# Fitting a helical minibinder to a DUF4166 domain

How does a small helical protein grip a surface that is greasy in one place and polar in the next? Our target, a DUF4166 domain-containing protein from Myxococcia, offers a helix rich in leucine and methionine, loops with exposed backbone, and strands bearing histidine and arginine. A partner must cover the hydrocarbon without stranding the polar groups.

Target sequence: MTHTSMTLYQRVLKDEFALLHPMLQRFHASHYGGGGRGPFEVIRGTNVFSRLMGLMMGLPPAAKHVEVVLDVETRQGDEYWSRTFGDWPMHSRQRERDGLLLEYSGPACVGFRLSVEDGELVFTSKRAWLLGIPLPSFFVPIVHVKTNVGEDGWQLDARIDVRWIGLLIHYKGFIRGEPKLADASKEK

Starting 64-residue binder: MSLEERARKKLFGEPPKKTVGQAHAEYNVTMDKLRDNPGNEELRERAIDLFLIILRAALEIIKE

Modelled complex:
């Protein structure tokens, strides 16, 4: 197997990858990763359970206005996502396992099924772990992500809830995002 | 120093200078390195110290 095969998102989405909006296809097809930045608002759940789960997942604090800087690096088929919310660094690793997208964030891991609806990614949470211990199904985060592709990037509205606990985080803003491209000298 | 003594000092001693967000991010990087070199004691001890910062923050939430 050569290292020039499909990207992580191409492997998980398979035939559905082609249904993504072209800008999202370009972003997630880059073997060199991608990046972007833009202004966001962050809203956090305030009850004790939401705060504990958010802490374990490394979620940023609430902010009415914060600059988010995204950098994605690809290593051996995995993606390393570096999201900085102002001074708060939030890192995660994404990989494929058994058709799911696993996202590791500190001691926490969530497994997602990915699909495409109306050109947008849909994350369906299937499983979650803390320190490798499976969480009961009602603690598995429910992720809702909407993207609206615009002129210079996309507007992002992401909300994560846990059944019966409520909101963990809602962050929304605009990403001026671009895939990283191969060195132009290698196009020959 | 034993793991019990280190944990007691970290959880109940002076507050760490690192934020929980910084600890979480560094924990991720440390664990990635440990995956590639699981016998490295220095990386293991660093991961434990970082997790204890996160755990301390969780205990403060519970005490409220």
């Amino acid at each position: 197997m050569t290292h020039t095969s499909m990207t992580l998102y191409q492997r998980v989405l398979k035939d559905e990858f082609a249904l993504l909006h072209p800008m999202l296809q370009r972003f997630h097809a880059s073997h060199y990763g991608g990046g972007g930045r833009g202004p966001f608002e962050v809203i956090r759940g305030t009850n004790v359970f939401s705060r504990l789960m958010g802490l374990m997942m490394g979620l940023p604090p609430a902010a009415k206005h914060v600059e988010v800087v995204l950098d994605v690096e690809t290593r051996q088929g995995d993606e390393y996502w570096s999201r900085t919310f102002g001074d708060w660094p939030m890192h995660s690793r994404q990989r494929e396992r058994d058709g799911l997208l696993l996202e590791y964030s500190g001691p926490a891991c969530v497994g997602f099924r990915l699909s495409v609806e109306d050109g947008e990614l849909v994350f369906t949470s299937k499983r979650a772990w803390l320190l490798g211990i499976p969480l009961p199904s009602f603690f598995v985060p429910i992720v809702h992500v909407k993207t609206n592709v615009g002129e210079d990037g996309w507007q992002l509205d992401a909300r994560i809830d846990v059944r019966w606990i409520g909101l963990l985080i809602h962050y929304k803003g605009f990403i001026r995002g671009e895939p990283k491209l191969a060195d132009a000298s290698k196009e020959k | 120093m034993s793991l019990e003594e280190r944990a007691r000092k970290k959880l109940f001693g002076e507050p760490p200078k690192k934020t929980v967000g910084q600890a979480h991010a560094e924990y991720n990087v440390t664990m990635d390195k440990l995956r590639d070199n699981p016998g490295n004691e220095e990386l293991r001890e660093r991961a434990i110290d970082l997790f204890l910062i996160i755990l301390r923050a969780a205990l403060e939430i519970i005490k409220e």

All structures here are models, so every effect on binding is computed rather than measured.

The binder meets the target with its second and third helices. At each step we make substitutions in the best binder so far, which we call the reference.

## 1. Ala25Tyr and Ala57Ile

With Ala25Tyr in helix 2 and Ala57Ile in helix 3, predicted affinity rises. Ala25 lay against target Pro89 and His91; tyrosine keeps only the proline, a good partner for an aromatic ring. Ile57 gives up alanine's contact with target Leu55. Nearby, binder Asp32 trades its salt bridge to target Arg93 for hydrogen bonds to that residue and His91. We cannot yet divide the credit, and both substitutions enter the reference.

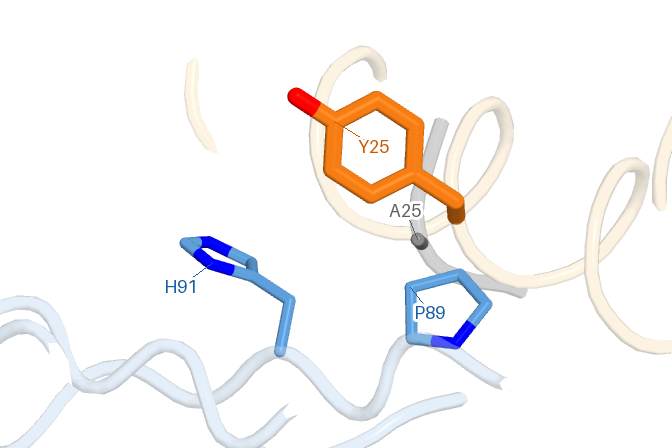
Ala25Tyr beside target Pro89 and His91, with the old side chain gray, the new one orange and target residues blue. Each close-up shows one of several predicted models, with close polar atoms joined by dashes; the discussion ignores those that don't recur across predictions.

## 2. Tyr25Glu, Asn28Asp and Phe51Asp

Together, Tyr25Glu, Asn28Asp and Phe51Asp are expected to reduce affinity sharply, and no reliable binding mode emerges. The original side chains touched target Pro89, His91 and Met56, and Asn28 also hydrogen-bonded to the backbone of target Gly106. Burying carboxylates against such largely nonpolar partners is probably costly, though we cannot single one out. The reference stands.

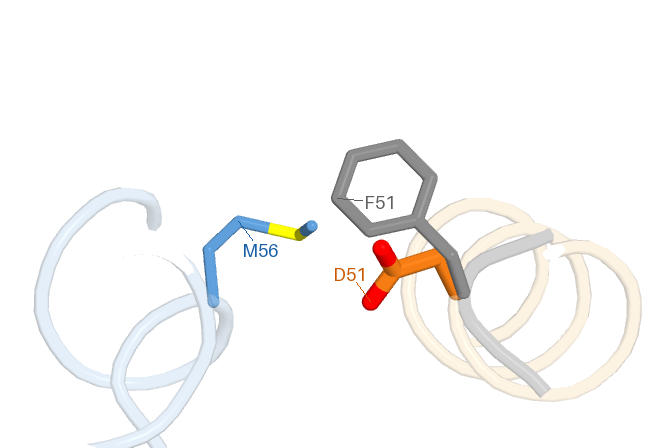
Phe51Asp near target Met56, with the variant laid onto the earlier pose.

## 3. Lys10Tyr, Asn28Ser and Phe51Leu

The combination of Lys10Tyr, Asn28Ser and Phe51Leu outperforms the reference in silico. Position 10, in helix 1, makes no lasting target contact with either side chain. Ser28 only grazes target His91 and Gly106, losing asparagine's hydrogen bond. Leu51 settles against target Pro107 and Leu131, whereas phenylalanine leaned on Met56. That hydrophobic fit may help, but its effect is not isolated. We carry all three forward.

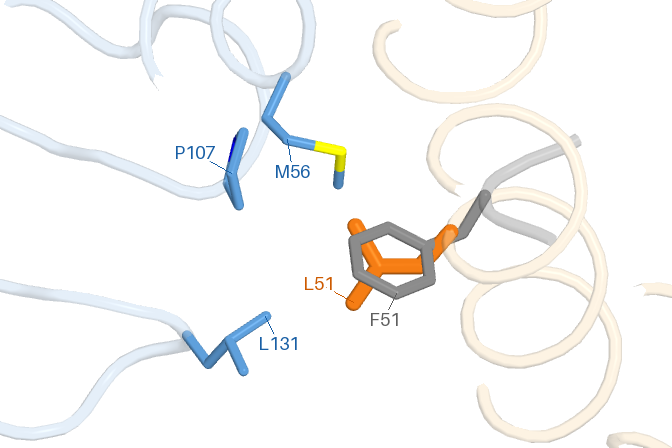
Phe51Leu among target Met56, Pro107 and Leu131.

## 4. His24Trp, Ser28His and Ile54Val

Predicted affinity falls steeply with His24Trp, Ser28His and Ile54Val, and the model cannot place the binder with confidence. His24 had hydrogen-bonded to the backbone of target Leu55, Met56 and Gly58. Tryptophan is bulkier and lacks histidine's acceptor nitrogen, so it may not fit there. Crowding at position 28, or a shorter reach from position 54 to target Met56, could also contribute. We keep the reference.

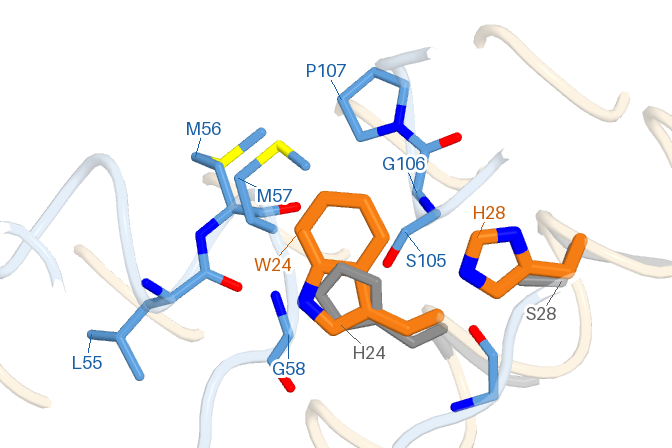
His24Trp and Ser28His, laid onto the earlier pose, near target Met56, Gly58, His91 and Gly106.

## 5. Leu51Tyr and Ile62Val

Pairing Leu51Tyr with Ile62Val is predicted to be neutral. Tyr51 keeps target Pro107 and exchanges Leu131 for Met56, hydrogen-bonding to its backbone. Val62 retains target Val48, Arg51 and Leu52 but no longer reaches Leu55. Gains and losses may cancel, and neither substitution is kept.

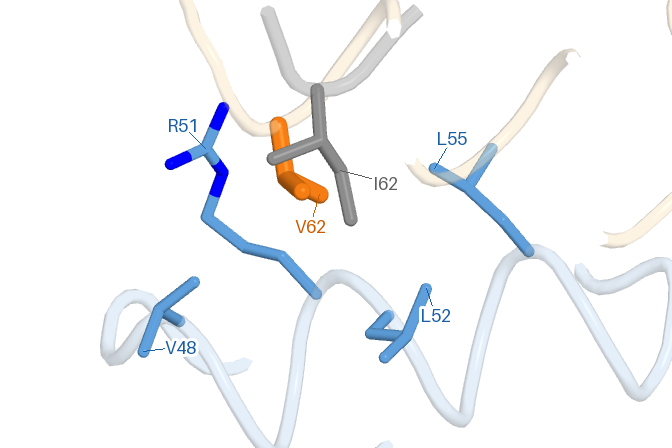
Ile62Val beside target Val48, Arg51, Leu52 and Leu55.

## 6. Tyr27Arg and Ser28Leu

Tyr27Arg and Ser28Leu leave the modelled interaction about as strong as before. Tyr27 rested on target Gly106 and Pro107, which arginine merely brushes. Leu28, however, packs against target His91 more fully than serine did, perhaps compensating. The reference is unchanged.

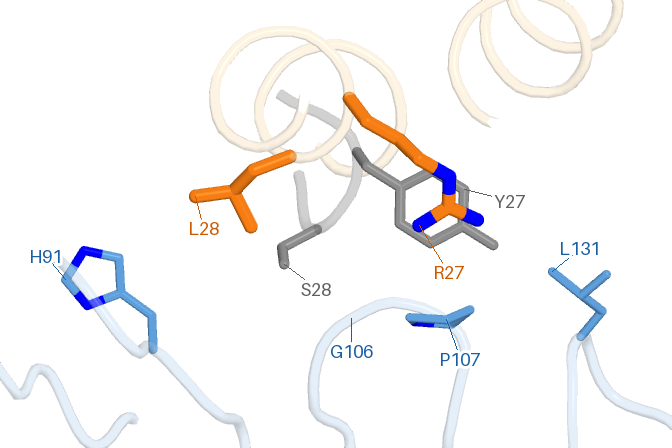
Tyr27Arg and Ser28Leu near target His91, Gly106, Pro107 and Leu131.

## 7. His24Ser and Ala58Leu

His24Ser with Ala58Leu is predicted to be strongly deleterious, leaving no trustworthy pose. Serine is probably too short to reach the target backbone that histidine engaged. Leucine, meanwhile, adds bulk where binder Ala58 already met target Leu55. Either could be responsible, and we discard both.

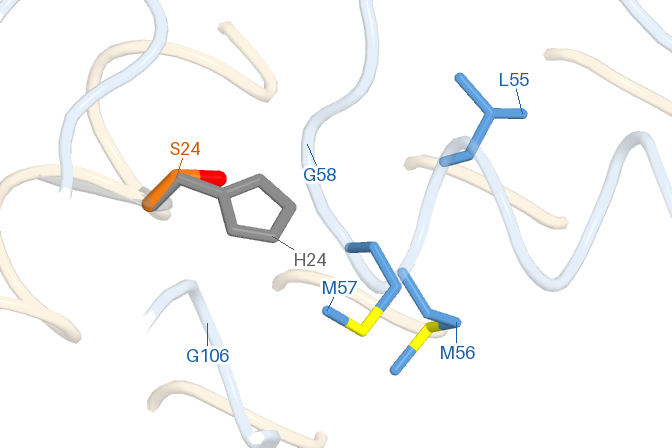
His24Ser, laid onto the earlier pose, beside target Leu55, Met56, Met57 and Gly58.

## 8. Arg46Glu

Arg46Glu leaves predicted affinity essentially level. Neither side chain at this helix 3 position holds a contact with the target, which probably explains why reversing the charge matters so little. We retain arginine.

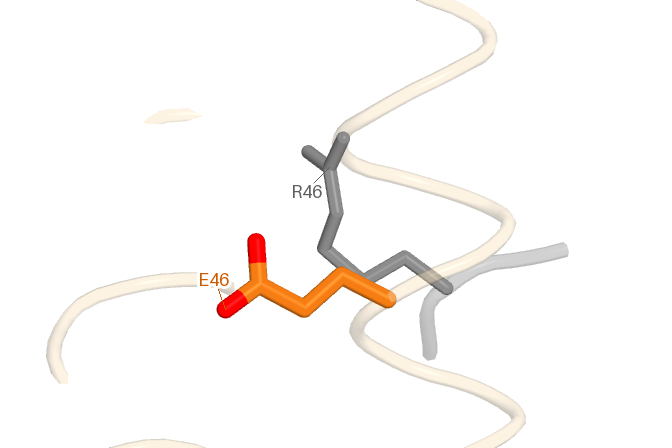
Arg46Glu, with no target residue close enough to be drawn.

## 9. Tyr25His, Arg35Ala and Ala58Val

The modelled interaction gets much weaker with Tyr25His, Arg35Ala and Ala58Val. Tyr25 rests on target His91 in this reference, while histidine touches Pro89 instead. Ala35 removes a positive charge near target Arg93 but also arginine's packing on Tyr104. Val58 adds target Met56 to its Leu55 contact, yet binder Ile62 loses target Arg51 and Leu55, as though the branched side chain were propping helix 3 away. The cause remains uncertain, and the reference holds.

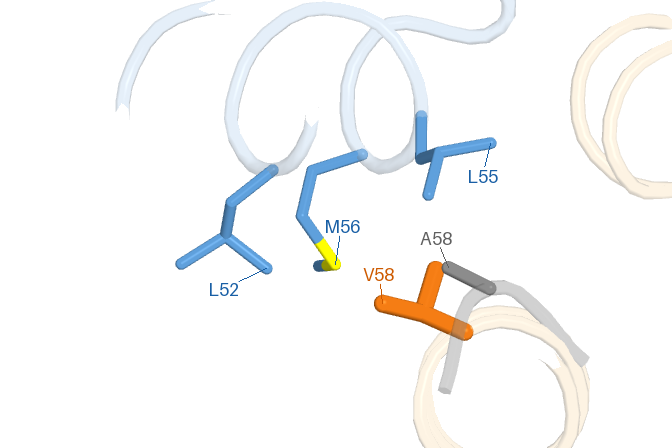
Ala58Val facing target Leu52, Leu55 and Met56.

## 10. Ile62Val

On its own, Ile62Val is expected to have little effect on affinity. The shorter side chain again lets go of target Leu55, while binder Leu59 picks up target Leu52. The end of helix 3 seems to accept either branched hydrophobe. Isoleucine stays.

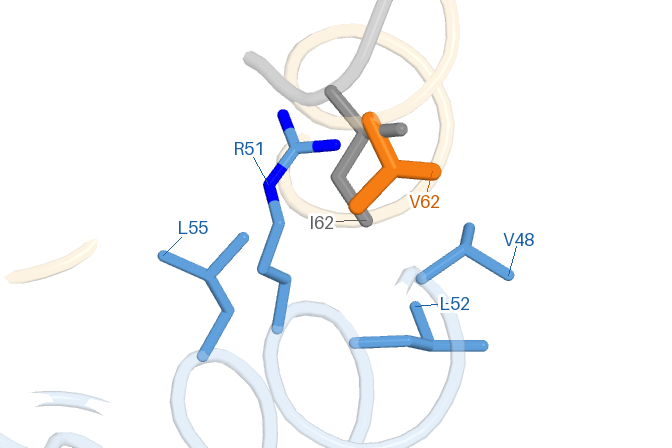
Ile62Val against target Val48, Arg51, Leu52 and Leu55.

## 11. Asp36Glu

Asp36Glu performs on a par with the reference in silico. Aspartate, near the end of helix 2, formed a salt bridge with target Arg93, whereas glutamate finds no stable partner. That bridge apparently contributes little, perhaps because water competes for both charges. We keep aspartate.

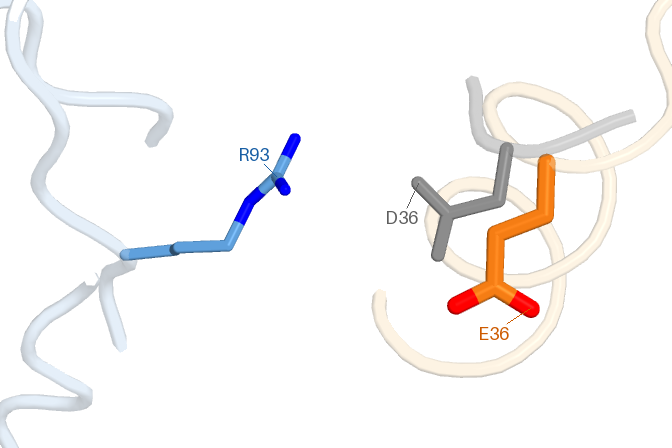
Asp36Glu near target Arg93.

## 12. Arg35Glu and Asp36Pro

With Arg35Glu and Asp36Pro, predicted affinity hardly moves. Glu35 turns a repulsion from target Arg93 into salt bridges with Arg93 and Arg95. However, it sits near target Asp78 and loses the packing on Tyr104, while Pro36 forfeits aspartate's salt bridge. These effects may offset each other, and the pair is not adopted.

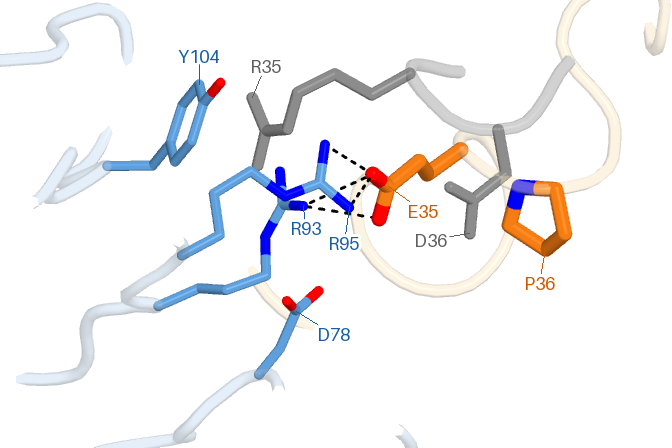
Arg35Glu and Asp36Pro near target Asp78, Arg93, Arg95 and Tyr104.

## 13. Ile57Ala

Ile57Ala, which restores the starting residue, is expected to enhance affinity. Isoleucine had no persistent target contact, but alanine nestles against target Leu55. Binder positions 55, 58 and 61 shed some packing, while His24 gains target Ser105 and Asp32 gains Tyr80 and a backbone hydrogen bond with Arg93. The smaller residue may let the binder seat better. This also suggests that Tyr25 supplied the gain in step 1. Ala57 joins the reference.

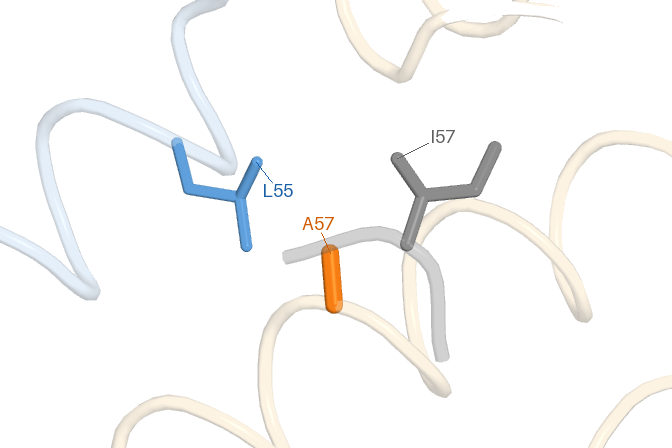
Ile57Ala beside target Leu55.

## 14. His24Leu, Ala58Leu and Ile62Val

The variant carrying His24Leu, Ala58Leu and Ile62Val underperforms badly in silico, with no dependable pose. Leucine cannot reproduce histidine's hydrogen bonds to the backbone of target Met56 and Gly58, and Leu58 may crowd the target helix that alanine just skimmed. Val62, which shortens the side chain touching target Leu52, was neutral alone, so suspicion falls on the two leucines. The reference remains.

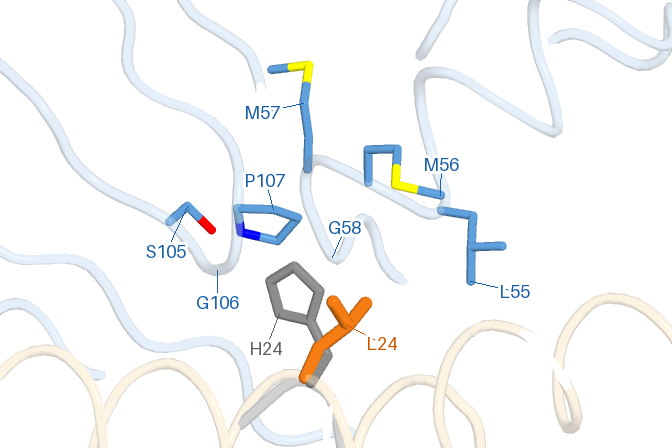
His24Leu, laid onto the earlier pose, near target Met56, Gly58, Ser105 and Gly106.

## 15. Ile54Tyr

Ile54Tyr causes a large fall in predicted affinity. Isoleucine packed against target Leu55 and Met56. Tyrosine touches Met56 and Pro107 and hydrogen-bonds to the target backbone from Leu55 to Met57. But binder His24 loses its bonds to target Met56 and Gly58, shifting to Met57, and binder Leu51 loses target Leu131. The tyrosine seems to compete with histidine for the same stretch of backbone, so its new bonds come at a price. We keep isoleucine.

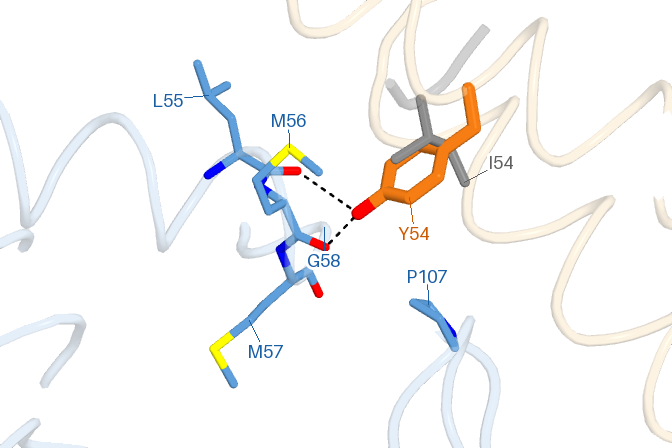
Ile54Tyr beside target Leu55, Met56, Met57, Gly58 and Pro107.

## What this target asks of a binder

The best design comes from step 13 and carries Lys10Tyr, Ala25Tyr, Asn28Ser and Phe51Leu. It far outperforms the starting binder in silico, with a confidently modelled interface.

Final binder: MSLEERARKYLFGEPPKKTVGQAHYEYSVTMDKLRDNPGNEELRERAIDLLLIILRAALEIIKE

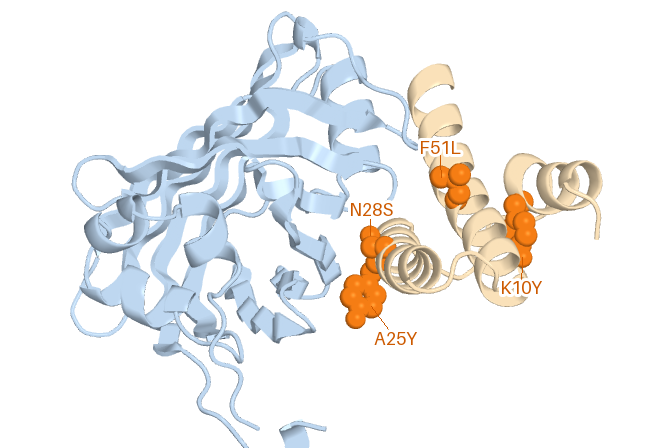
The final complex, with the target pale blue, the binder pale orange and side chains that differ from the start as orange spheres.

On binder helix 2, the predictions favor histidine at position 24, bonded to the backbone of target Met56 and Gly58. Every variant replacing it lost its pose, although each carried other substitutions. They also favor Tyr25 over target Pro89 and His91. Binder Val20 and Tyr27 extend the packing, and Ser28 and Asp32 add hydrogen bonds around target Gly106, His91 and Arg93. Binder positions 35 and 36 appear more forgiving, as rearranging their salt bridges brings no predicted gain.

On helix 3, the predictions favor nonpolar side chains of modest size: Leu51 against target Leu131, though tyrosine seems tolerated, Ile54 against target Leu55 and Met56, and Ala57 against target Leu55. Binder Ile61 and either isoleucine or valine at 62 cover target Leu52, and binder Glu64 pairs with target Arg51.

The models argue against tyrosine at binder position 54 and isoleucine at 57. Less certainly, since these were tried only in combinations, they also disfavor enlarging Ala58, placing acids at 25, 28 and 51, and replacing His24.